Client: What surface of the target does this minibinder cover?

Consultant: A largely helical patch of an SDR family NAD(P)-dependent oxidoreductase from Myxococcia, rich in leucines, prolines and aromatics, with some polar groups. Every structure and effect here is computed rather than measured, and rests on how a predicted interface is rated.

Client: Here is the target: MSALEGKLAVVTGATSGIGAALVDRLTARRDRGADMPDVSDDERSRSERYLDELFGPGAGACHSAFLDRLPPPLRDMLHGYHVLESDTRHLSIAENYLLGMTVLCAQRSWGPAAMFAKTLVHLGVPRAKLLEAIARLAMWVGGITAAEAASHIQRALAEYDQHGPASLDAWFPKVAP

And the starting binder: MSIDDEDDEDVTLRIDGDEVIIAVDGKEVIFIRPNEKGKLEVYNPKGEKEYPNIHSLLYLLKKAA

Backbone model:
């Protein structure tokens, strides 16, 4: 029971209020969009283009094929999240991903943090910048969490060294079925 | 090198209408369903509402697929 509770807390990110705020914004946006023709198709197209720009041709279509297996409310919400993620104003996409990597580490969401680290290296962000961000995380969440994050992030970078962009395929496959 | 990330966790997905249920090692741990306004809500096995990071949730959904 306690081991399962620990896994549940890691999996759910139970400490994050920011994720809930983003879900609420997307849900409210979707309610307004119900009165506008083609809103979900527009968000799907924008989502797919964004993923193609990040991960290469076909990534968006493969991701959409996965999302099509989910109930429509969840599918549409996830497309909207990718659109919001792409809609940076004062931050670059790389800066937004660096912020996201540190937040995911603080939440001890290691799988997604590892994928964000691989994405950052894929975008050409220097590894020294990732490691400095993790080192500075100690100021905010303490040295034990920052050391654990460094271990997970360095493992992710080693996987990227070994497999290259293919190590991202489990997250965002590039070729549509 | 890729072997070092071996976890034997069995993550599975069950879809029941508009509800998505995630199980880890055969135990259902996450329940995602719309409320009456169409807003998605996430629940734990005790029926308590959760507020997960959306990327953590997406990662788990993809791992189950």
């Amino acid at each position: 029971m306690s081991a399962l509770e620990g896994k549940l807390a890691v999996v759910t990110g139970a400490t994050s209020g920011i994720g809930a705020a983003l879900v609420d914004r997307l849900t409210a946006r979707r309610d307004r969009g119900a009165d506008m023709p083609d809103v979900s198709d527009d968000e799907r197209s924008r989502s797919e283009r964004y993923l193609d720009e990040l991960f290469g041709p076909g990534a968006g279509a493969c991701h959409s094929a996965f999302l099509d297996r989910l109930p429509p409310p969840l599918r549409d919400m996830l497309h909207g999240y990718h659109v919001l993620e792409s809609d940076t104003r004062h931050l670059s996409i790389a800066e937004n991903y660096l912020l996201g990597m540190t937040v995911l580490c603080a939440q001890r969401s290691w799988g997604p943090a590892a994928m964000f680290a691989k994405t950052l290296v894929h975008l050409g962000v220097p590894r020294a910048k990732l490691l400095e961000a993790i080192a500075r995380l100690a100021m905010w969440v303490g040295g034990i969490t920052a050391a654990e994050a460094a271990s997970h992030i360095q493992r992710a970078l080693a996987e990227y060294d070994q497999h290259g962009p293919a190590s991202l395929d489990a997250w965002f496959p590039k070729v549509a079925p | 090198m890729s072997i070092d990330d071996e976890d034997d966790e069995d993550v599975t997905l069950r879809i029941d209408g508009d509800e998505v249920i995630i199980a880890v090692d055969g135990k259902e741990v996450i329940f995602i369903r719309p409320n009456e306004k169409g807003k998605l809500e996430v629940y734990n096995p005790k029926g308590e509402k959760e507020y997960p990071n959306i990327h953590s949730l997406l990662y788990l959904l993809k791992k189950a697929a």

Swaps are in the binder, and the residues they touch are the target's. How does Asp4Leu + Lys62Leu fare? Asp4, in a loop, has no lasting contact. Helical Lys62 lies against His63, Phe66 and Trp171, hydrogen-bonding to His63 and the Trp171 backbone.

Consultant: It scores above the start and becomes the incumbent. Leu62 loses the hydrogen bonds but keeps those neighbours and adds Pro173, while the binder's Leu4 grazes Trp110 and Gly111. The aromatic patch probably suits leucine better than a charge, though either swap could be responsible.

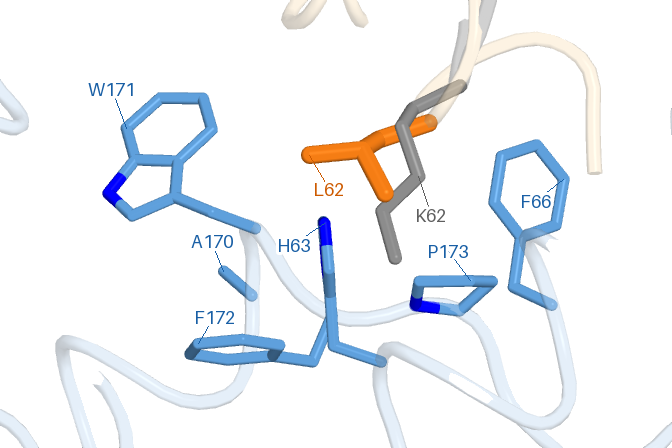
Lys62Leu beside His63, Phe66, Trp171 and Pro173, with the old side chain gray, the new orange and target residues blue. Dashes in these pictures mark polar contacts in a single prediction; the text goes by what most predictions agree on, which may be fewer bonds.

Client: Glu6Gln + Val20Asp? Loop residue Glu6 makes no regular contact; Val20, on the second strand, rests on Pro71 and Leu74.

Consultant: This mutant falls far below the incumbent, with no reliable binding pose. Forcing a carboxylate against nonpolar residues is the likelier culprit.

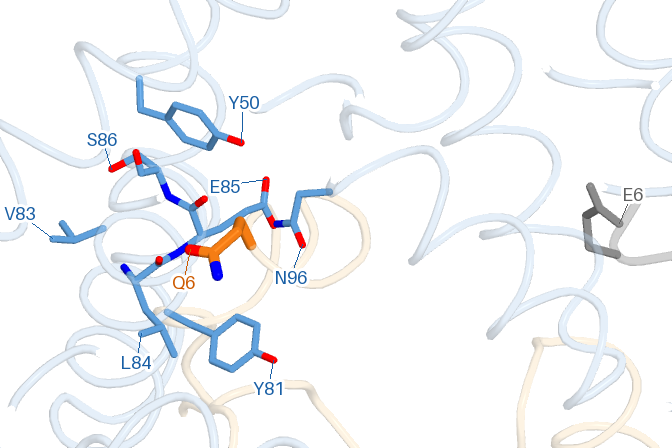
Glu6Gln laid onto the earlier pose, near Tyr81, Leu84 and Glu85.

Client: What about Glu19Asp? That strand residue just brushes Pro71.

Consultant: It underperforms in silico. The shorter aspartate loses that touch, although so faint a contact hardly explains the drop.

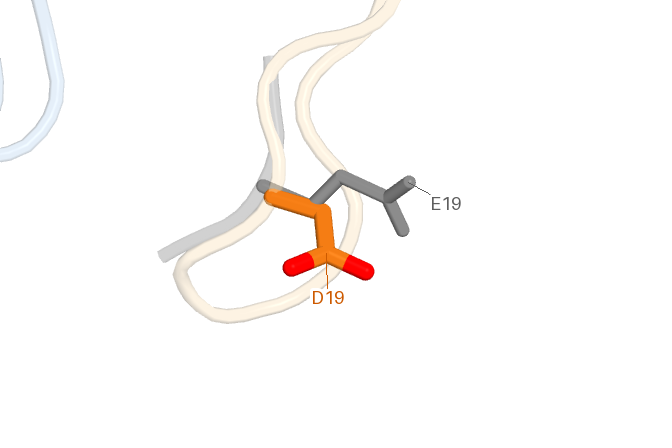
Glu19Asp, with no target residue near enough to draw.

Client: Leu4Ser + Leu62Tyr? One leucine skims Trp110 and Gly111; the other meets His63, Phe66, Trp171 and Pro173.

Consultant: The pair is expected to reduce affinity. Ser4 loses contact, and the binder shifts even though Tyr62 keeps those partners and hydrogen-bonds to His63. The ring may be too bulky, or the binder may miss its Leu4.

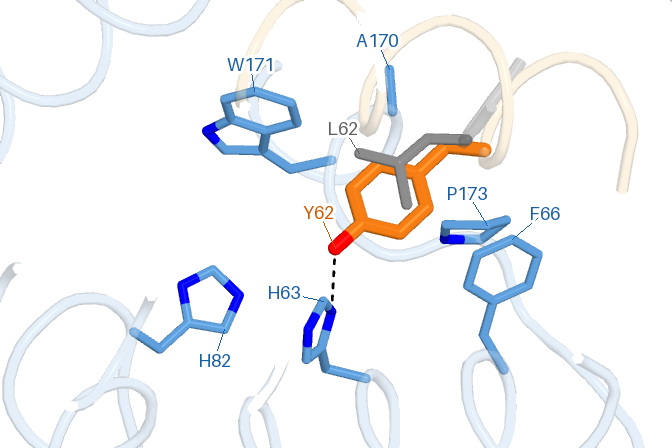
Leu62Tyr among His63, Phe66, Trp171 and Pro173.

Client: Leu4Phe + Leu57Arg changes that same leucine by Trp110 and Gly111, plus a helix residue with no stable target contact.

Consultant: It scores far below the incumbent, and no convincing pose emerges. Arginine might disturb the binder's own core, but the contacts don't settle the cause.

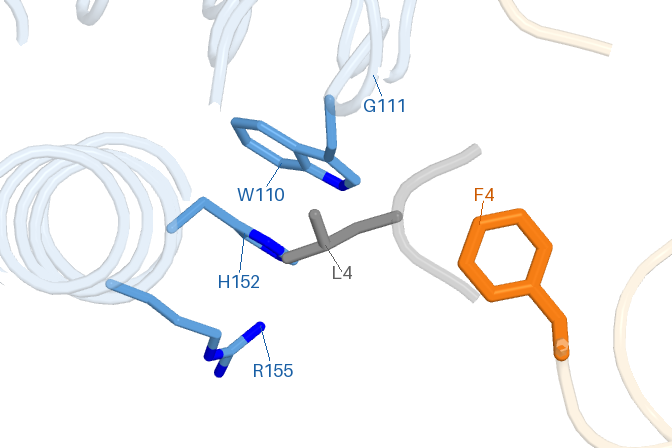
Leu4Phe laid onto the earlier pose, near Trp110, Gly111, His152 and Arg155.

Client: And Tyr59Ile, where the helix presses on Gly111 and Pro112?

Consultant: A large loss of affinity is expected, and the pose becomes uncertain. A flat ring can lie close against glycine and proline, which branched isoleucine presumably cannot match.

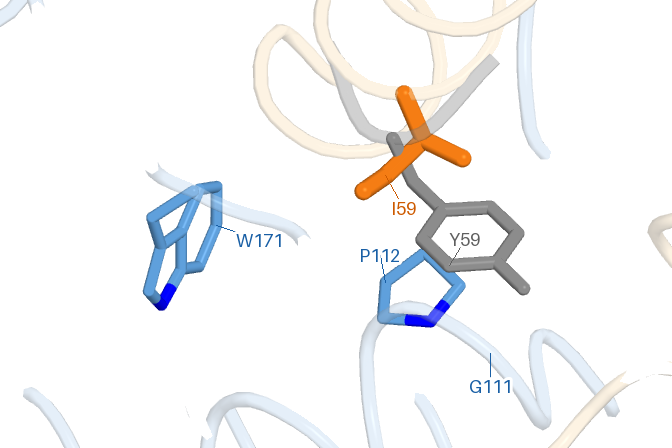
Tyr59Ile beside Gly111, Pro112 and Trp171.

Client: Glu19Tyr + Tyr59Phe? Again, Glu19 brushes Pro71, and Tyr59 covers Gly111 and Pro112.

Consultant: This mutant underperforms badly in silico. Phe59 keeps both partners and adds Trp171, but Tyr19 holds nothing. The binder moves, parting its Asp18 from Pro73 and its Val20 from Leu74. Tyr59's hydroxyl may matter, or the swap at 19 may do the damage.

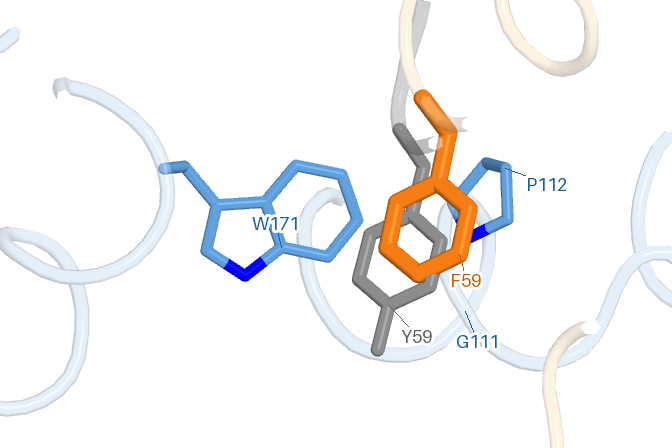
Tyr59Phe beside Gly111, Pro112 and Trp171.

Client: Leu13Met + Ser56Thr? Leu13, on the first strand, scarcely reaches Leu70; helical Ser56 hydrogen-bonds to Ser109.

Consultant: Together they are expected to enhance affinity, and both carry forward. Met13 settles against Phe66 and Leu70, and Thr56 preserves the hydrogen bond. Methionine's longer reach is a plausible reason, though its share isn't isolated.

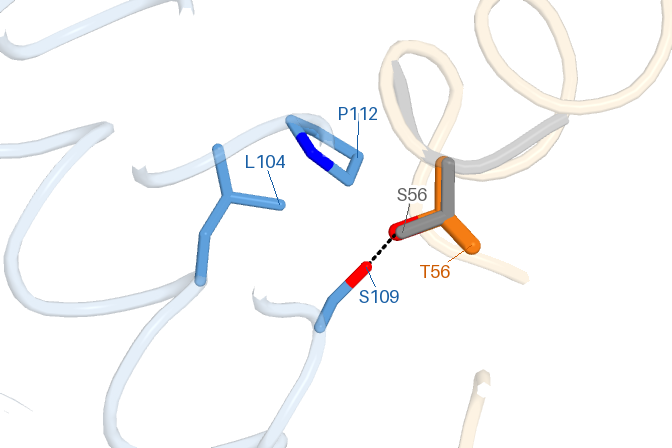
Ser56Thr near Leu104, Ser109 and Pro112.

Client: Asp7Met + Leu40Pro? Asp7 is a loop residue without a steady partner; Leu40, on the fourth strand, contacts Pro73, Leu74 and Met77.

Consultant: It scores about level, so the incumbent stays. Met7 finds no partner either, Pro40 holds only Pro73 and Met77, and the binder's Ala65 slips off Pro173.

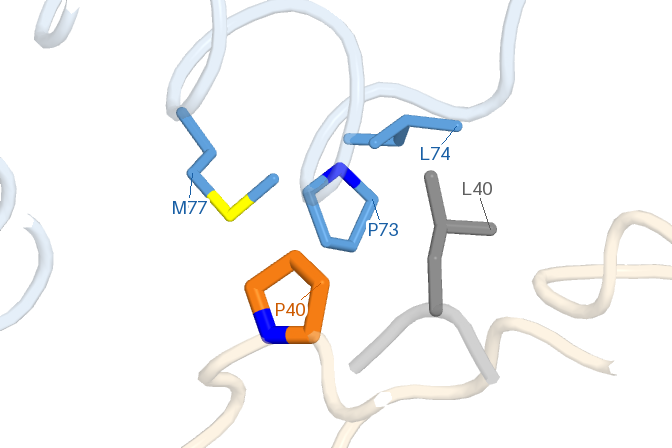
Leu40Pro, from the double mutant, with Pro73, Leu74 and Met77.

Client: And Leu40Pro alone, at that same Pro73, Leu74 and Met77 site?

Consultant: That outperforms the incumbent in silico and replaces it. Pro40 keeps all three partners, so the contacts don't explain the gain; proline may stiffen the backbone helpfully. Asp7Met apparently cancels the benefit in the pair.

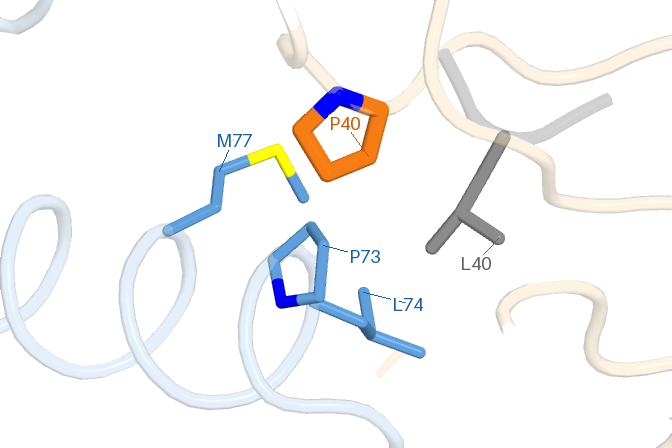
Leu40Pro alone, with Pro73, Leu74 and Met77.

Client: Lys27Glu? This third-strand lysine leans on the target's Leu4.

Consultant: Predicted affinity is essentially unchanged, and the swap is left behind. Glu27 keeps the contact, suggesting charge matters little here. The binder's Glu6 reaches His152 and its Asp7 forms a salt bridge with Arg155, to no net benefit.

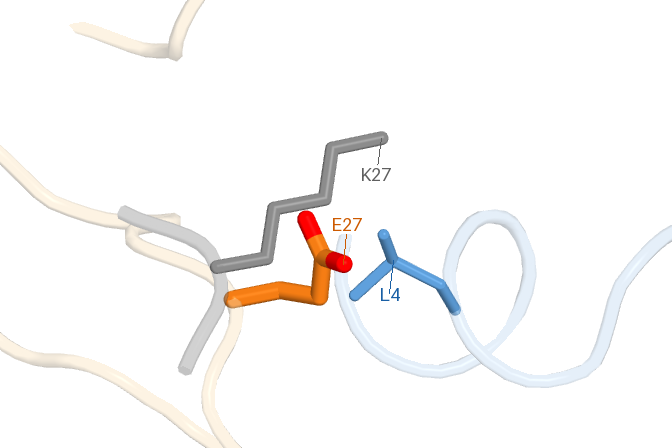
Lys27Glu beside the target's Leu4.

Client: Pro34Val + Lys46Glu? Pro34, also on the third strand, touches Pro73; Lys46, in a loop, has no consistent contact.

Consultant: The mutant ties with the incumbent. Valine seems an adequate small nonpolar partner for Pro73, and Glu46 stays unengaged. The binder's Asp18 leaves Pro73 without evident cost.

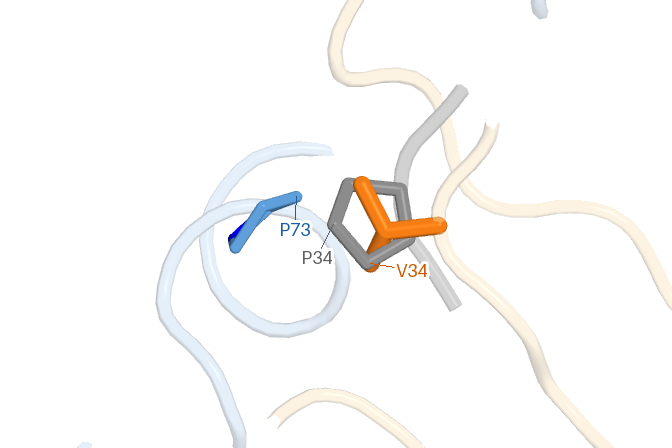
Pro34Val, paired with Lys46Glu, beside Pro73.

Client: Met13Leu + Leu58Phe? Met13 lies on Phe66 and Leu70, and helical Leu58 on His63.

Consultant: It scores below the incumbent. Phe58 adds Leu78 and His82, but Leu13 only grazes Leu70, and the binder's Asp18 loses Pro73. That fits a preference for methionine at 13, although crowding by the new ring could contribute.

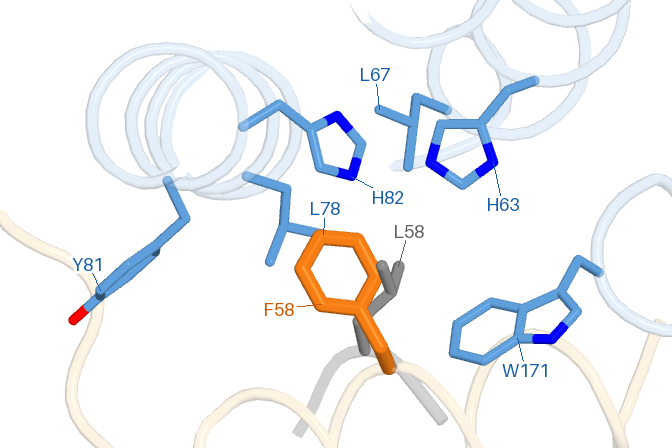
Leu58Phe among His63, Leu78, Tyr81 and His82.

Client: Asp5Phe + Ala65Trp? Loop residue Asp5 skims Trp110, and the C-terminal Ala65 sits on Phe66.

Consultant: No real change in affinity is expected. Trp65 extends to Arg69 as well, while Phe5 makes no lasting contact. Bulk at these edges seems to buy little.

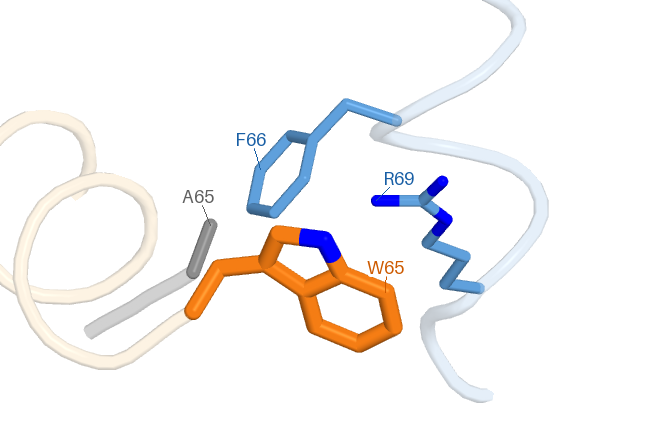
Ala65Trp beside Phe66 and Arg69.

Client: Glu9Lys + Pro34Val? Glu9, in a loop, lightly touches Lys7, and Pro34 meets Pro73.

Consultant: In silico it performs much like the incumbent. Lys9 loses its contact, the pose shifts and the binder's Asp18 again leaves Pro73. Val34 holds on to that proline, so both positions look tolerant.

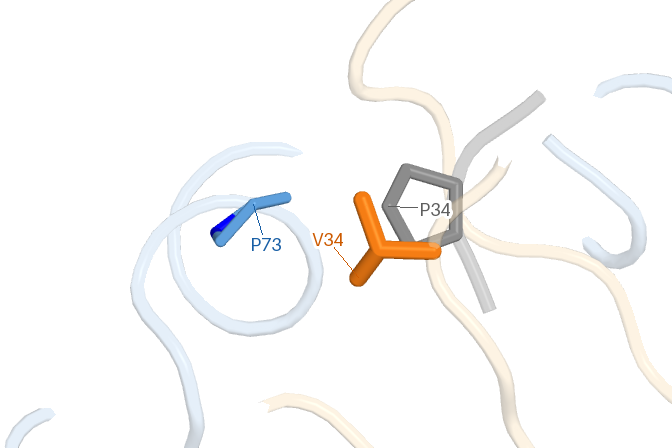
Pro34Val, paired with Glu9Lys, beside Pro73.

Client: Which design is best overall?

Consultant: The one carrying Asp4Leu + Leu13Met + Leu40Pro + Ser56Thr + Lys62Leu. It scores far above the start, with a confidently predicted interface. Its sequence is: MSILDEDDEDVTMRIDGDEVIIAVDGKEVIFIRPNEKGKPEVYNPKGEKEYPNIHTLLYLLLKAA

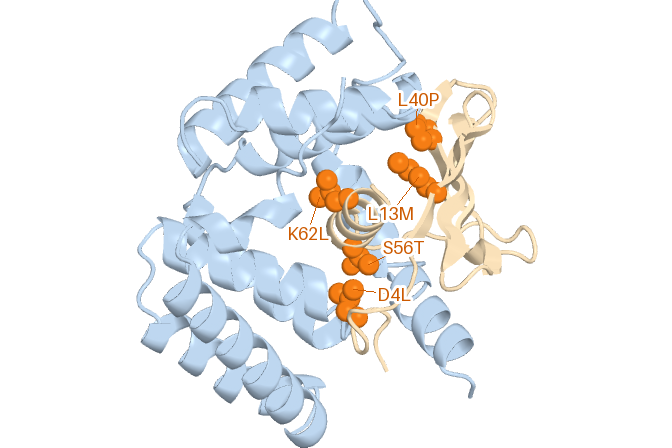
The final complex, with the target pale blue, the binder pale orange and side chains that differ from the start as orange spheres.

Client: So what does this target want?

Consultant: The predictions favor a nonpolar face built from the binder's helix and strands. On the helix, that means tyrosine at 59 over Gly111 and Pro112, leucine at 62 against His63, Phe66 and Trp171, and a small hydroxyl residue at 56 for Ser109. The binder's Asn53 and His55 hydrogen-bond to Gln107 and Glu85, and its Ile54 and Leu61 add packing, though none of these four is varied.

On the strands, they favor methionine at 13 for Phe66 and Leu70, valine at 20 for Pro71 and Leu74, and proline at 40 for Pro73, Leu74 and Met77. They argue against isoleucine at 59 and aspartate at 19. With less certainty, since these swaps come paired, avoid charge at 20 or 57 and larger rings at 58 or 62. Extra contacts around the rim bring no predicted gain by themselves.